Edits to a helical minibinder against an actinomycete DUF6879 protein

The target, a DUF6879 domain-containing protein from Actinomycetes, had this sequence: MQLLLNGAFEATFRSFERSAFHLEVADVYDIAEESEPIRRYLAGEPDDFAWQEPWLDLIRRTTATGRSVRRLRVVTVPHGLYTRWLLSVSHLNVDAGERIRWLPRDDLNGLPVTADDFWIFDDRRVVFTLVAPDGSFTAGAATEDPAIVGHCARVRDALWPRAVPHEDYVRP

The 72-residue starting binder was: DVEEQIEEIAEELLEEVREERDEETANEALDEFIERLKEILEENGVDLDEVLDRALSYVLRKAFEWLAELEQ

Modelled complex:
Amino acid sequence: MQLLLNGAFEATFRSFERSAFHLEVADVYDIAEESEPIRRYLAGEPDDFAWQEPWLDLIRRTTATGRSVRRLRVVTVPHGLYTRWLLSVSHLNVDAGERIRWLPRDDLNGLPVTADDFWIFDDRRVVFTLVAPDGSFTAGAATEDPAIVGHCARVRDALWPRAVPHEDYVRP
Amino acid sequence: DVEEQIEEIAEELLEEVREERDEETANEALDEFIERLKEILEENGVDLDEVLDRALSYVLRKAFEWLAELEQ
Repeated sequence: MQLLLNGAFEATFRSFERSAFHLEVADVYDIAEESEPIRRYLAGEPDDFAWQEPWLDLIRRTTATGRSVRRLRVVTVPHGLYTRWLLSVSHLNVDAGERIRWLPRDDLNGLPVTADDFWIFDDRRVVFTLVAPDGSFTAGAATEDPAIVGHCARVRDALWPRAVPHEDYVRP
Repeated sequence: DVEEQIEEIAEELLEEVREERDEETANEALDEFIERLKEILEENGVDLDEVLDRALSYVLRKAFEWLAELEQ
């Protein structure tokens, strides 16, 4: 297990060959770059999404090579502010080639979920994403241990078919 | 019992991280924890999927808390 400091994740994301999957299990994240976009959303003000463009460009380049990027968000219903905002902007990620699905927490029905968020790359490498108790965000923990990778892959495979694609989730 | 064994191993390895206070020691301690956890679970016929997440999350969070304090 290798602890990753801020910035080391990008190198891992650039080097995967076939597939990346992200499980997100929290309803709210304290991300400084999202504070102003969320304020604009609440105020009904225009947003040019420049804050997200570096990620969207990375996703377009990644998926253009035939590599897959999937994201599953486990969310509480009724949705809080952060989730409502994400629902309003996630079409940009989908258009860039990200496959996003949503799973209401009450619909888990005993299916496995992890205590921490994780990325799994190529079914070979897992990066756990850890949030400090004070809400400040922090670092990844990377491993290629077959038992841990296998566990995370089983979690993904149990949850993904049950989750609703973004395009369907936002429809009335 | 199995939970007590897991807790004892976790605390022993976290003590090493706290004493050495460096990333390489933390990485080695986490690797040792994982291997000892697998051995305990196999010896007791416990499914790894039942306990891995909670045990690993606890140890990872403690190791990060200590390393984050050093980097401040």

The site comprised the target's N-terminal residues (Met1 to Leu5), a loop around Asp116, strands bearing Phe128, Leu130 and Ala141, and Asp145 with the adjoining helix from Ala147 to Arg154. The binder met it with its second and third helices. Below, residues numbered 15 to 68 are the binder's, and all others are the target's.

All structures and effects were computed by comparing modelled complexes, and none was measured. Each variant was built on and judged against the best design so far, called the working design.

Asp53Ser + Arg61His had a positive predicted effect and became the working design. Ser53 stayed against target Thr114 and added a hydrogen bond to the Ala115 backbone. His61 replaced arginine's salt bridge to Asp116 with a hydrogen bond, and traded a bond to the Val131 backbone for contact with Leu130. Removing a negative charge near Asp116 may also have contributed.

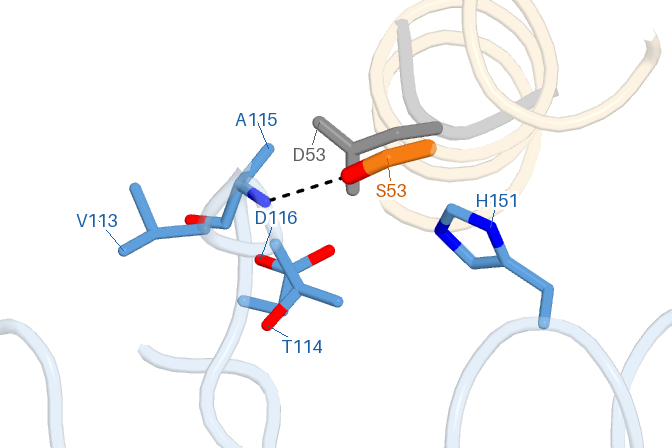
Asp53Ser beside target Thr114, Ala115 and Asp116, with the old side chain gray, the new one orange and target residues blue. In every panel, a dashed line is a polar contact in that particular model; the discussion ignores those that don't recur across predictions.

Leu48Phe + Leu52Val was expected to help and was carried forward. Phe48 reached target Ile148 as well as Ala147, while the smaller Val52 gave up Ile148 and kept His151. The two may have complemented each other, with the ring covering hydrophobic surface that position 52 vacated.

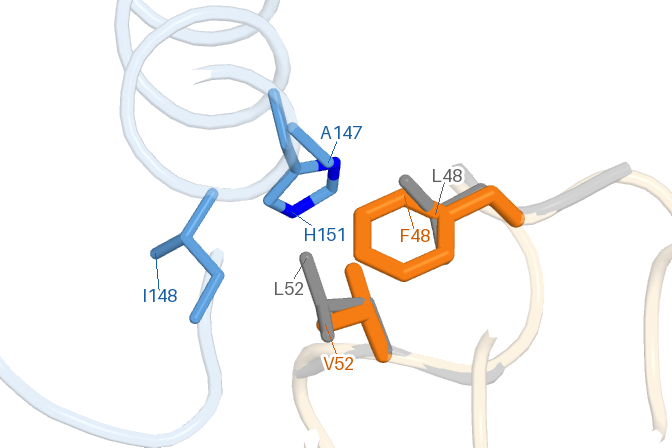
Leu48Phe + Leu52Val with target Ala147, Ile148 and His151.

For Phe48Tyr + Asp49Gln, the predicted effect was strongly negative. Tyr48 shifted from target Ala147 toward His151. Asp49 had hydrogen-bonded to His151 and formed a salt bridge with Arg154, whereas neutral Gln49 only grazed His151. Binder Val52 and Leu56 also lost their contacts with that target helix.

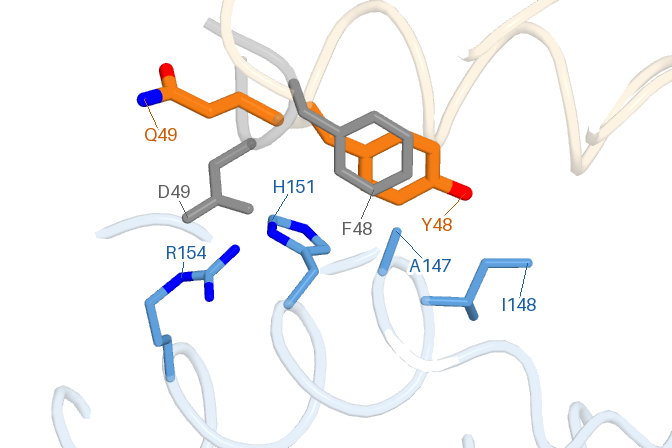
Phe48Tyr + Asp49Gln with target Ala147, Ile148, His151 and Arg154.

Asp49Ser + Phe64Met was expected to hurt badly. Ser49 retained neither of aspartate's polar links, again suggesting a role for the carboxylate. Met64 gained target Leu3 but left Leu130 and Thr138, and binder residues 52, 56 and 60 lost hydrophobic contacts.

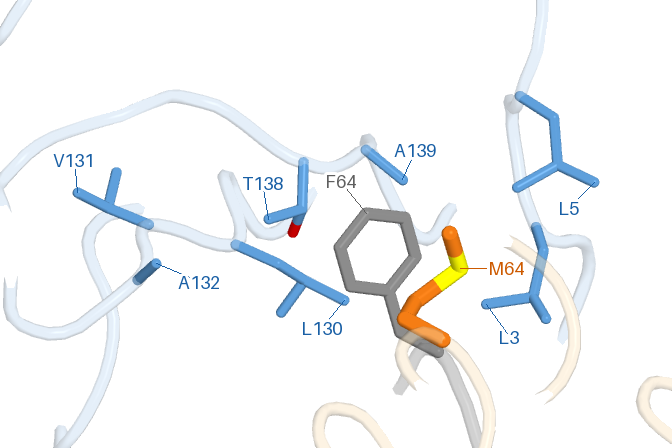
Phe64Met with target Leu3, Leu5, Leu130, Thr138 and Ala139.

Val52Ala + Leu60Tyr + His61Ser produced a large negative predicted effect. Ala52 still touched target His151, but Tyr60 left Met1 and Ala141 and lay against Asp116, while Ser61 lost histidine's hold on Asp116 and Leu130. A polar hydroxyl may have been ill suited to the hydrophobic patch under position 60.

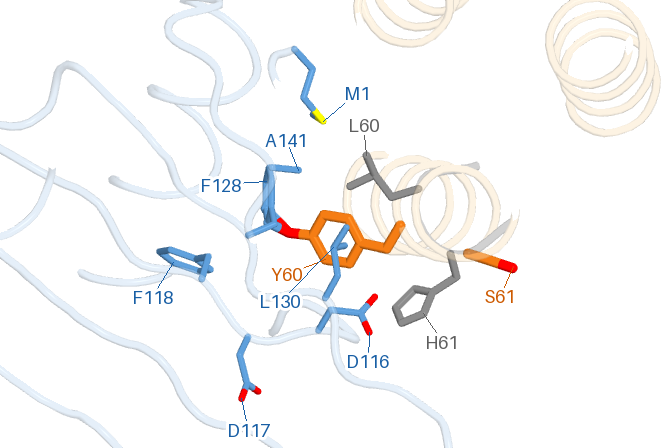
Leu60Tyr + His61Ser with target Met1, Asp116, Phe128, Leu130 and Ala141.

Ala26Gly + Val52Pro was expected to hurt severely, and the binder could no longer be placed reliably. Ala26 had only skimmed target Leu3, while Val52 had rested on His151. Glycine is flexible and proline lacks the backbone NH that a helix needs, so both binding helices may have been destabilized.

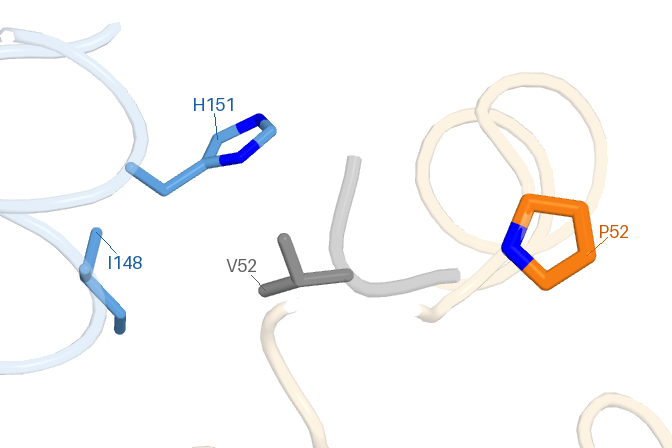
Val52Pro laid onto the earlier design's pose, near target Ile148 and His151.

With Asn27His + Phe48Gly, the predicted effect was sharply negative. His27 touched target Leu3 but lost asparagine's hydrogen bond to its backbone and the contacts with Met1 and Gln2. Gly48, lacking a side chain, no longer covered Ala147 and Ile148. Binder Ser53 also switched its hydrogen bond from Ala115 to His151.

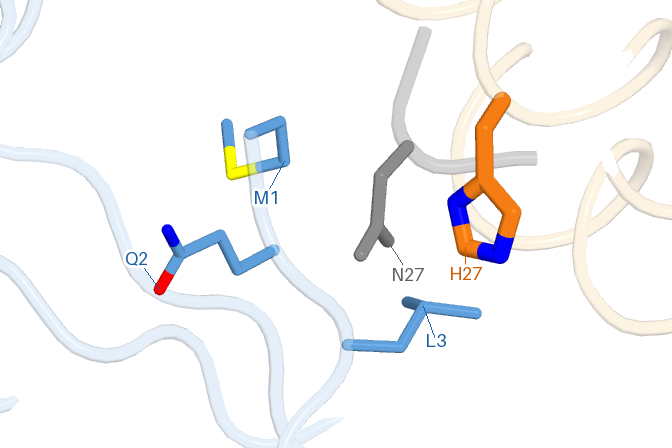
Asn27His with target Met1, Gln2 and Leu3.

Asn27Gln + Ser53Ile + Phe64Thr was expected to hurt greatly. Gln27 merely brushed the target's N-terminus, Ile53 had no hydroxyl to bond with Ala115, and Thr64 touched Leu3 and Ala139 but left Leu5, Leu130 and Thr138. The unedited Asp49 lost its links to His151 and Arg154, perhaps because bulky Ile53 now pressed on His151.

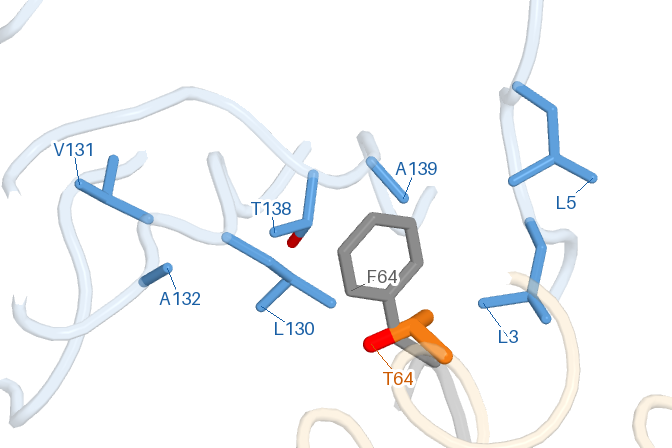
Phe64Thr with target Leu3, Leu5, Leu130, Thr138 and Ala139.

The predicted effect of Asn27Trp + Ser57Val + Phe64Leu was heavily negative, and no dependable binding arrangement emerged. The edits put a large ring where Asn27 had bonded to target Leu3, removed the hydroxyl that bonded to Asp116, and shrank the side chain over Leu130. Their separate roles could not be resolved.

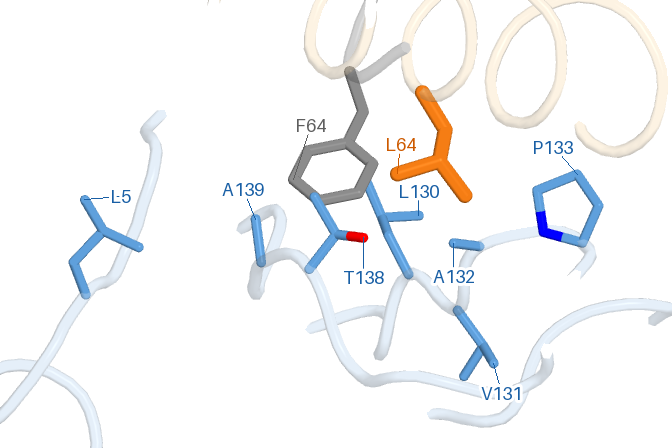
Phe64Leu with target Leu5, Leu130, Thr138 and Ala139.

Ser53Trp + His61Asn was expected to hurt considerably. Trp53 lost target Thr114 and the backbone hydrogen bond, scarcely reaching Ala115, and Asn61 made no lasting contact in place of those to Asp116 and Leu130. Position 53 appeared to suit a small polar residue better than a bulky one.

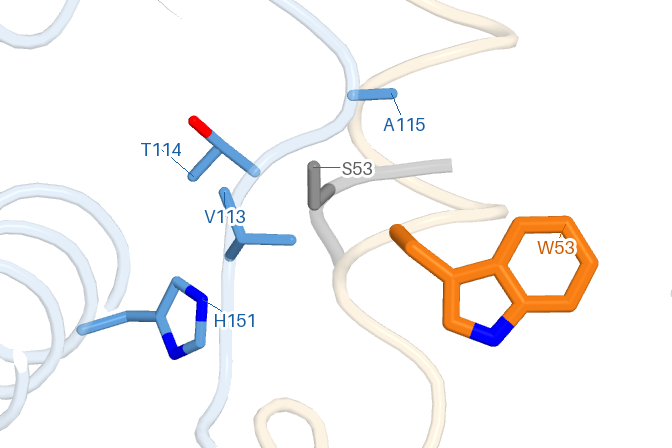
Ser53Trp with target Thr114, Ala115 and His151.

Asp31Phe + Val52Arg gave a strongly negative predicted effect and left the binder's position uncertain. Phenylalanine could not replace the hydrogen bond from Asp31 to the target's Met1 backbone, and a long, charged arginine may have fitted poorly where valine had met His151.

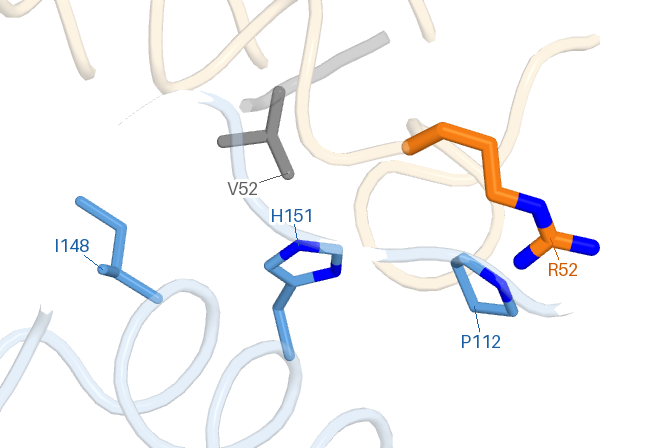
Val52Arg laid onto the earlier design's pose, near target Pro112, Ile148 and His151.

Asn27Glu + Glu35Asn had an essentially neutral predicted effect and was not adopted. Glu27 preserved the hydrogen bond to the target's Leu3 backbone, and Asn35 removed a negative charge near Asp145. Binder residues 64 and 68 gained Phe137, while Ile34 lost Met1 and Leu56 lost Ile148, so gains and losses may have cancelled.

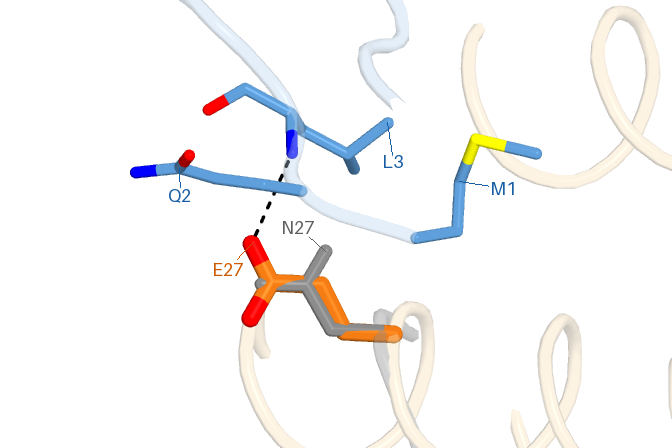
Asn27Glu with target Met1, Gln2 and Leu3.

Asn27Ser + Phe48Met was expected to make little difference, and the working design stood. Ser27 hydrogen-bonded to the backbone of target Met1 instead of Leu3, and Met48 kept Ala147 but not Ile148. A backbone bond at 27 and a hydrophobic side chain at 48 may have sufficed.

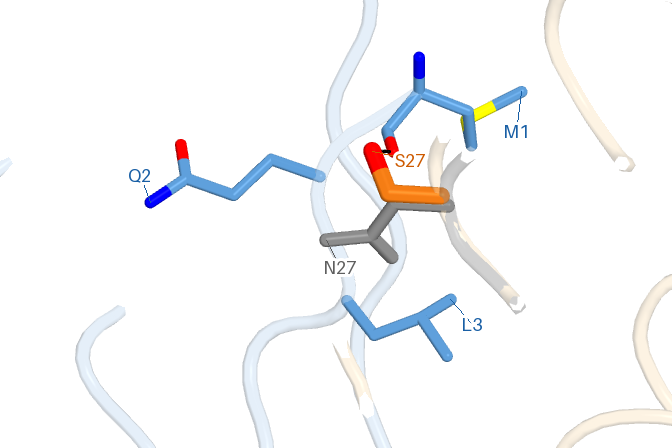
Asn27Ser with target Met1, Gln2 and Leu3.

For Glu23Pro + Lys38Met + Glu65Thr, the predicted effect was negative. Met38 exchanged lysine's salt bridge with target Asp145 for contact with Ala147. Pro23 lost glutamate's faint contact with Leu3 and Leu5, and position 65 stayed clear of the target. The missing salt bridge or the proline within a helix could have been responsible.

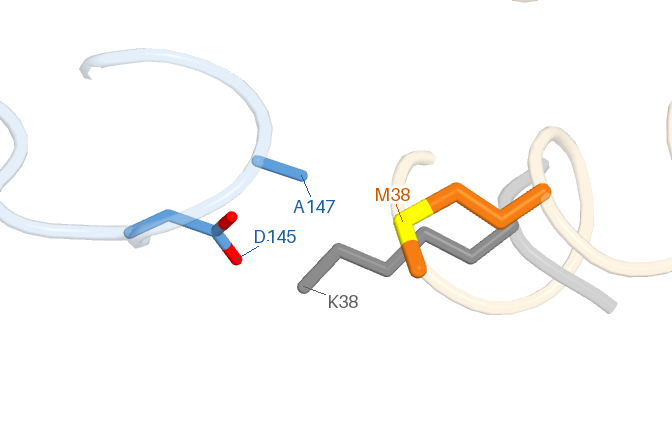
Lys38Met with target Asp145 and Ala147.

Lys38Arg + Leu56Phe was expected to hurt markedly. Arg38 maintained the salt bridge with target Asp145, while Phe56 kept Phe128 but moved from Ile148 to Met1. Binder Ile34 and Leu60 lost Met1, and Leu30 lost Leu3, suggesting that the ring crowded the hydrophobic center.

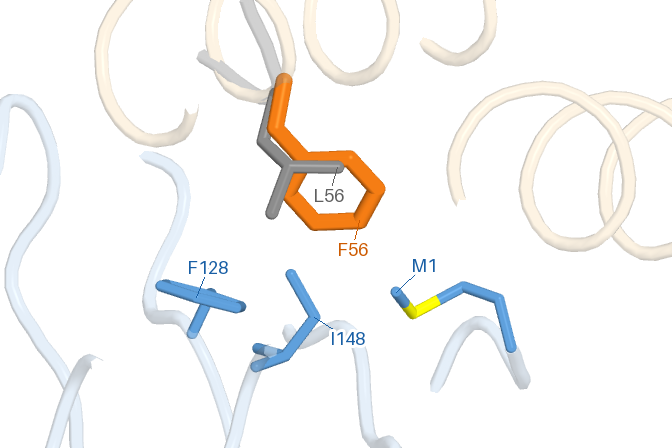
Leu56Phe with target Met1, Phe128 and Ile148.

Asp49Phe + Leu56Val + Glu65Arg had a large negative predicted effect. Phe49 lay against target Pro112 and His151 without aspartate's hydrogen bond or salt bridge. Val56, apparently too short, lost Phe128 and Ile148 and hardly reached Met1. Arg65, like the glutamate before it, made no stable contact.

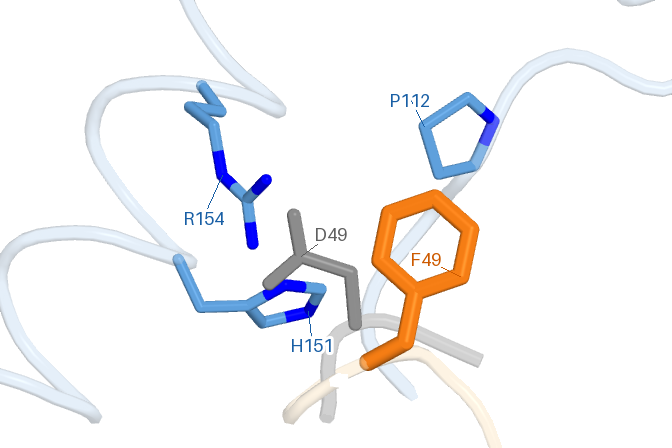
Asp49Phe with target Pro112, His151 and Arg154.

Glu15Gly + Glu23Leu + Phe64Val was expected to help and became the working design. Leu23 sat firmly against target Leu3 and Leu5, which glutamate had only brushed. Val64 kept Thr138 and Ala139 and traded Leu5 and Leu130 for Leu3, while binder Leu60 lost Phe128. Position 15 lay outside the interface. The added hydrophobic cover at 23 was a plausible, though not isolated, source of the gain.

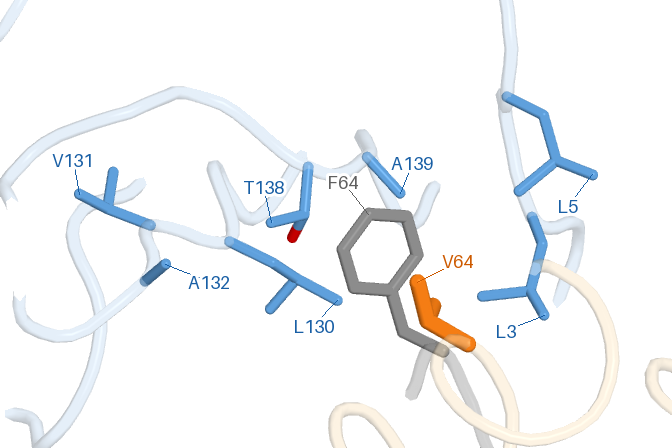
Phe64Val with target Leu3, Leu5, Leu130, Thr138 and Ala139.

Leu30Gly + Leu60Phe + Leu67Phe gave a negative predicted effect. Gly30 lost target Leu3 and most of its contact with Met1, which binder Ile34 and Leu56 also left. Phe60 added Phe128, and Phe67 stayed on Leu5. The larger rings apparently did not compensate for the gap at 30.

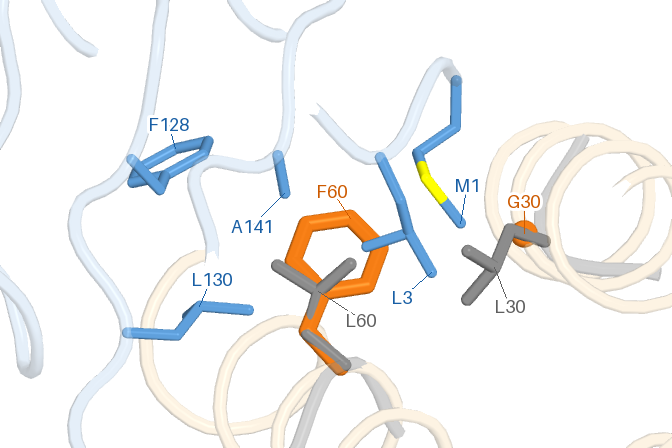
Leu30Gly + Leu60Phe with target Met1, Leu3, Phe128, Leu130 and Ala141.

The best design overall carried Glu15Gly + Glu23Leu + Leu48Phe + Leu52Val + Asp53Ser + Arg61His + Phe64Val. Its interface was modelled with confidence, and its predicted effect relative to the start was strongly positive.

Its sequence was: DVEEQIEEIAEELLGEVREERDLETANEALDEFIERLKEILEENGVDFDEVVSRALSYVLHKAVEWLAELEQ

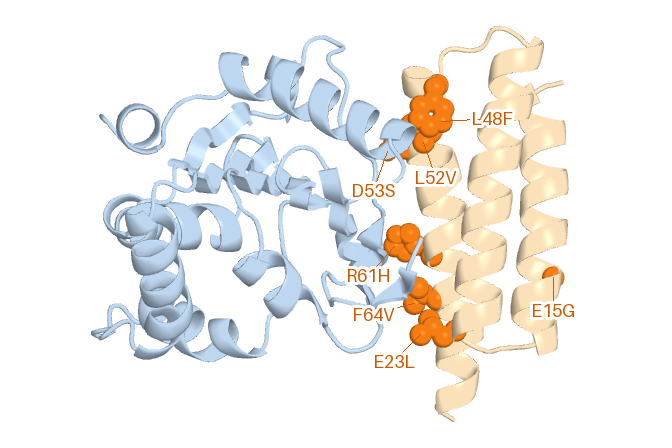
The final complex, with the target pale blue, the binder pale orange and side chains that differ from the start as orange spheres.

Although edits were never tested singly, the predictions favored a closely fitted hydrophobic face. Binder Leu23, Leu30, Ile34, Val64 and Leu67 covered the target's N-terminal residues, and Leu56 and Leu60 joined Met1 to the strands. Position 48 suited phenylalanine, or perhaps methionine, against target Ala147, with valine at 52 against His151.

Around that face, the predictions favored specific polar partners: Asp49 for target His151 and Arg154, a small Ser53 for the Ala115 backbone, Ser57 and His61 for Asp116, and Lys38 for Asp145. Asp31 and a residue at 27 able to hydrogen-bond to the backbone (asparagine, glutamate or serine) held the target's N-terminus. The predictions disfavored variants that replaced Asp49, resized Leu56, put rings at 60 or bulk at 53, or introduced glycine or proline into the two binding helices.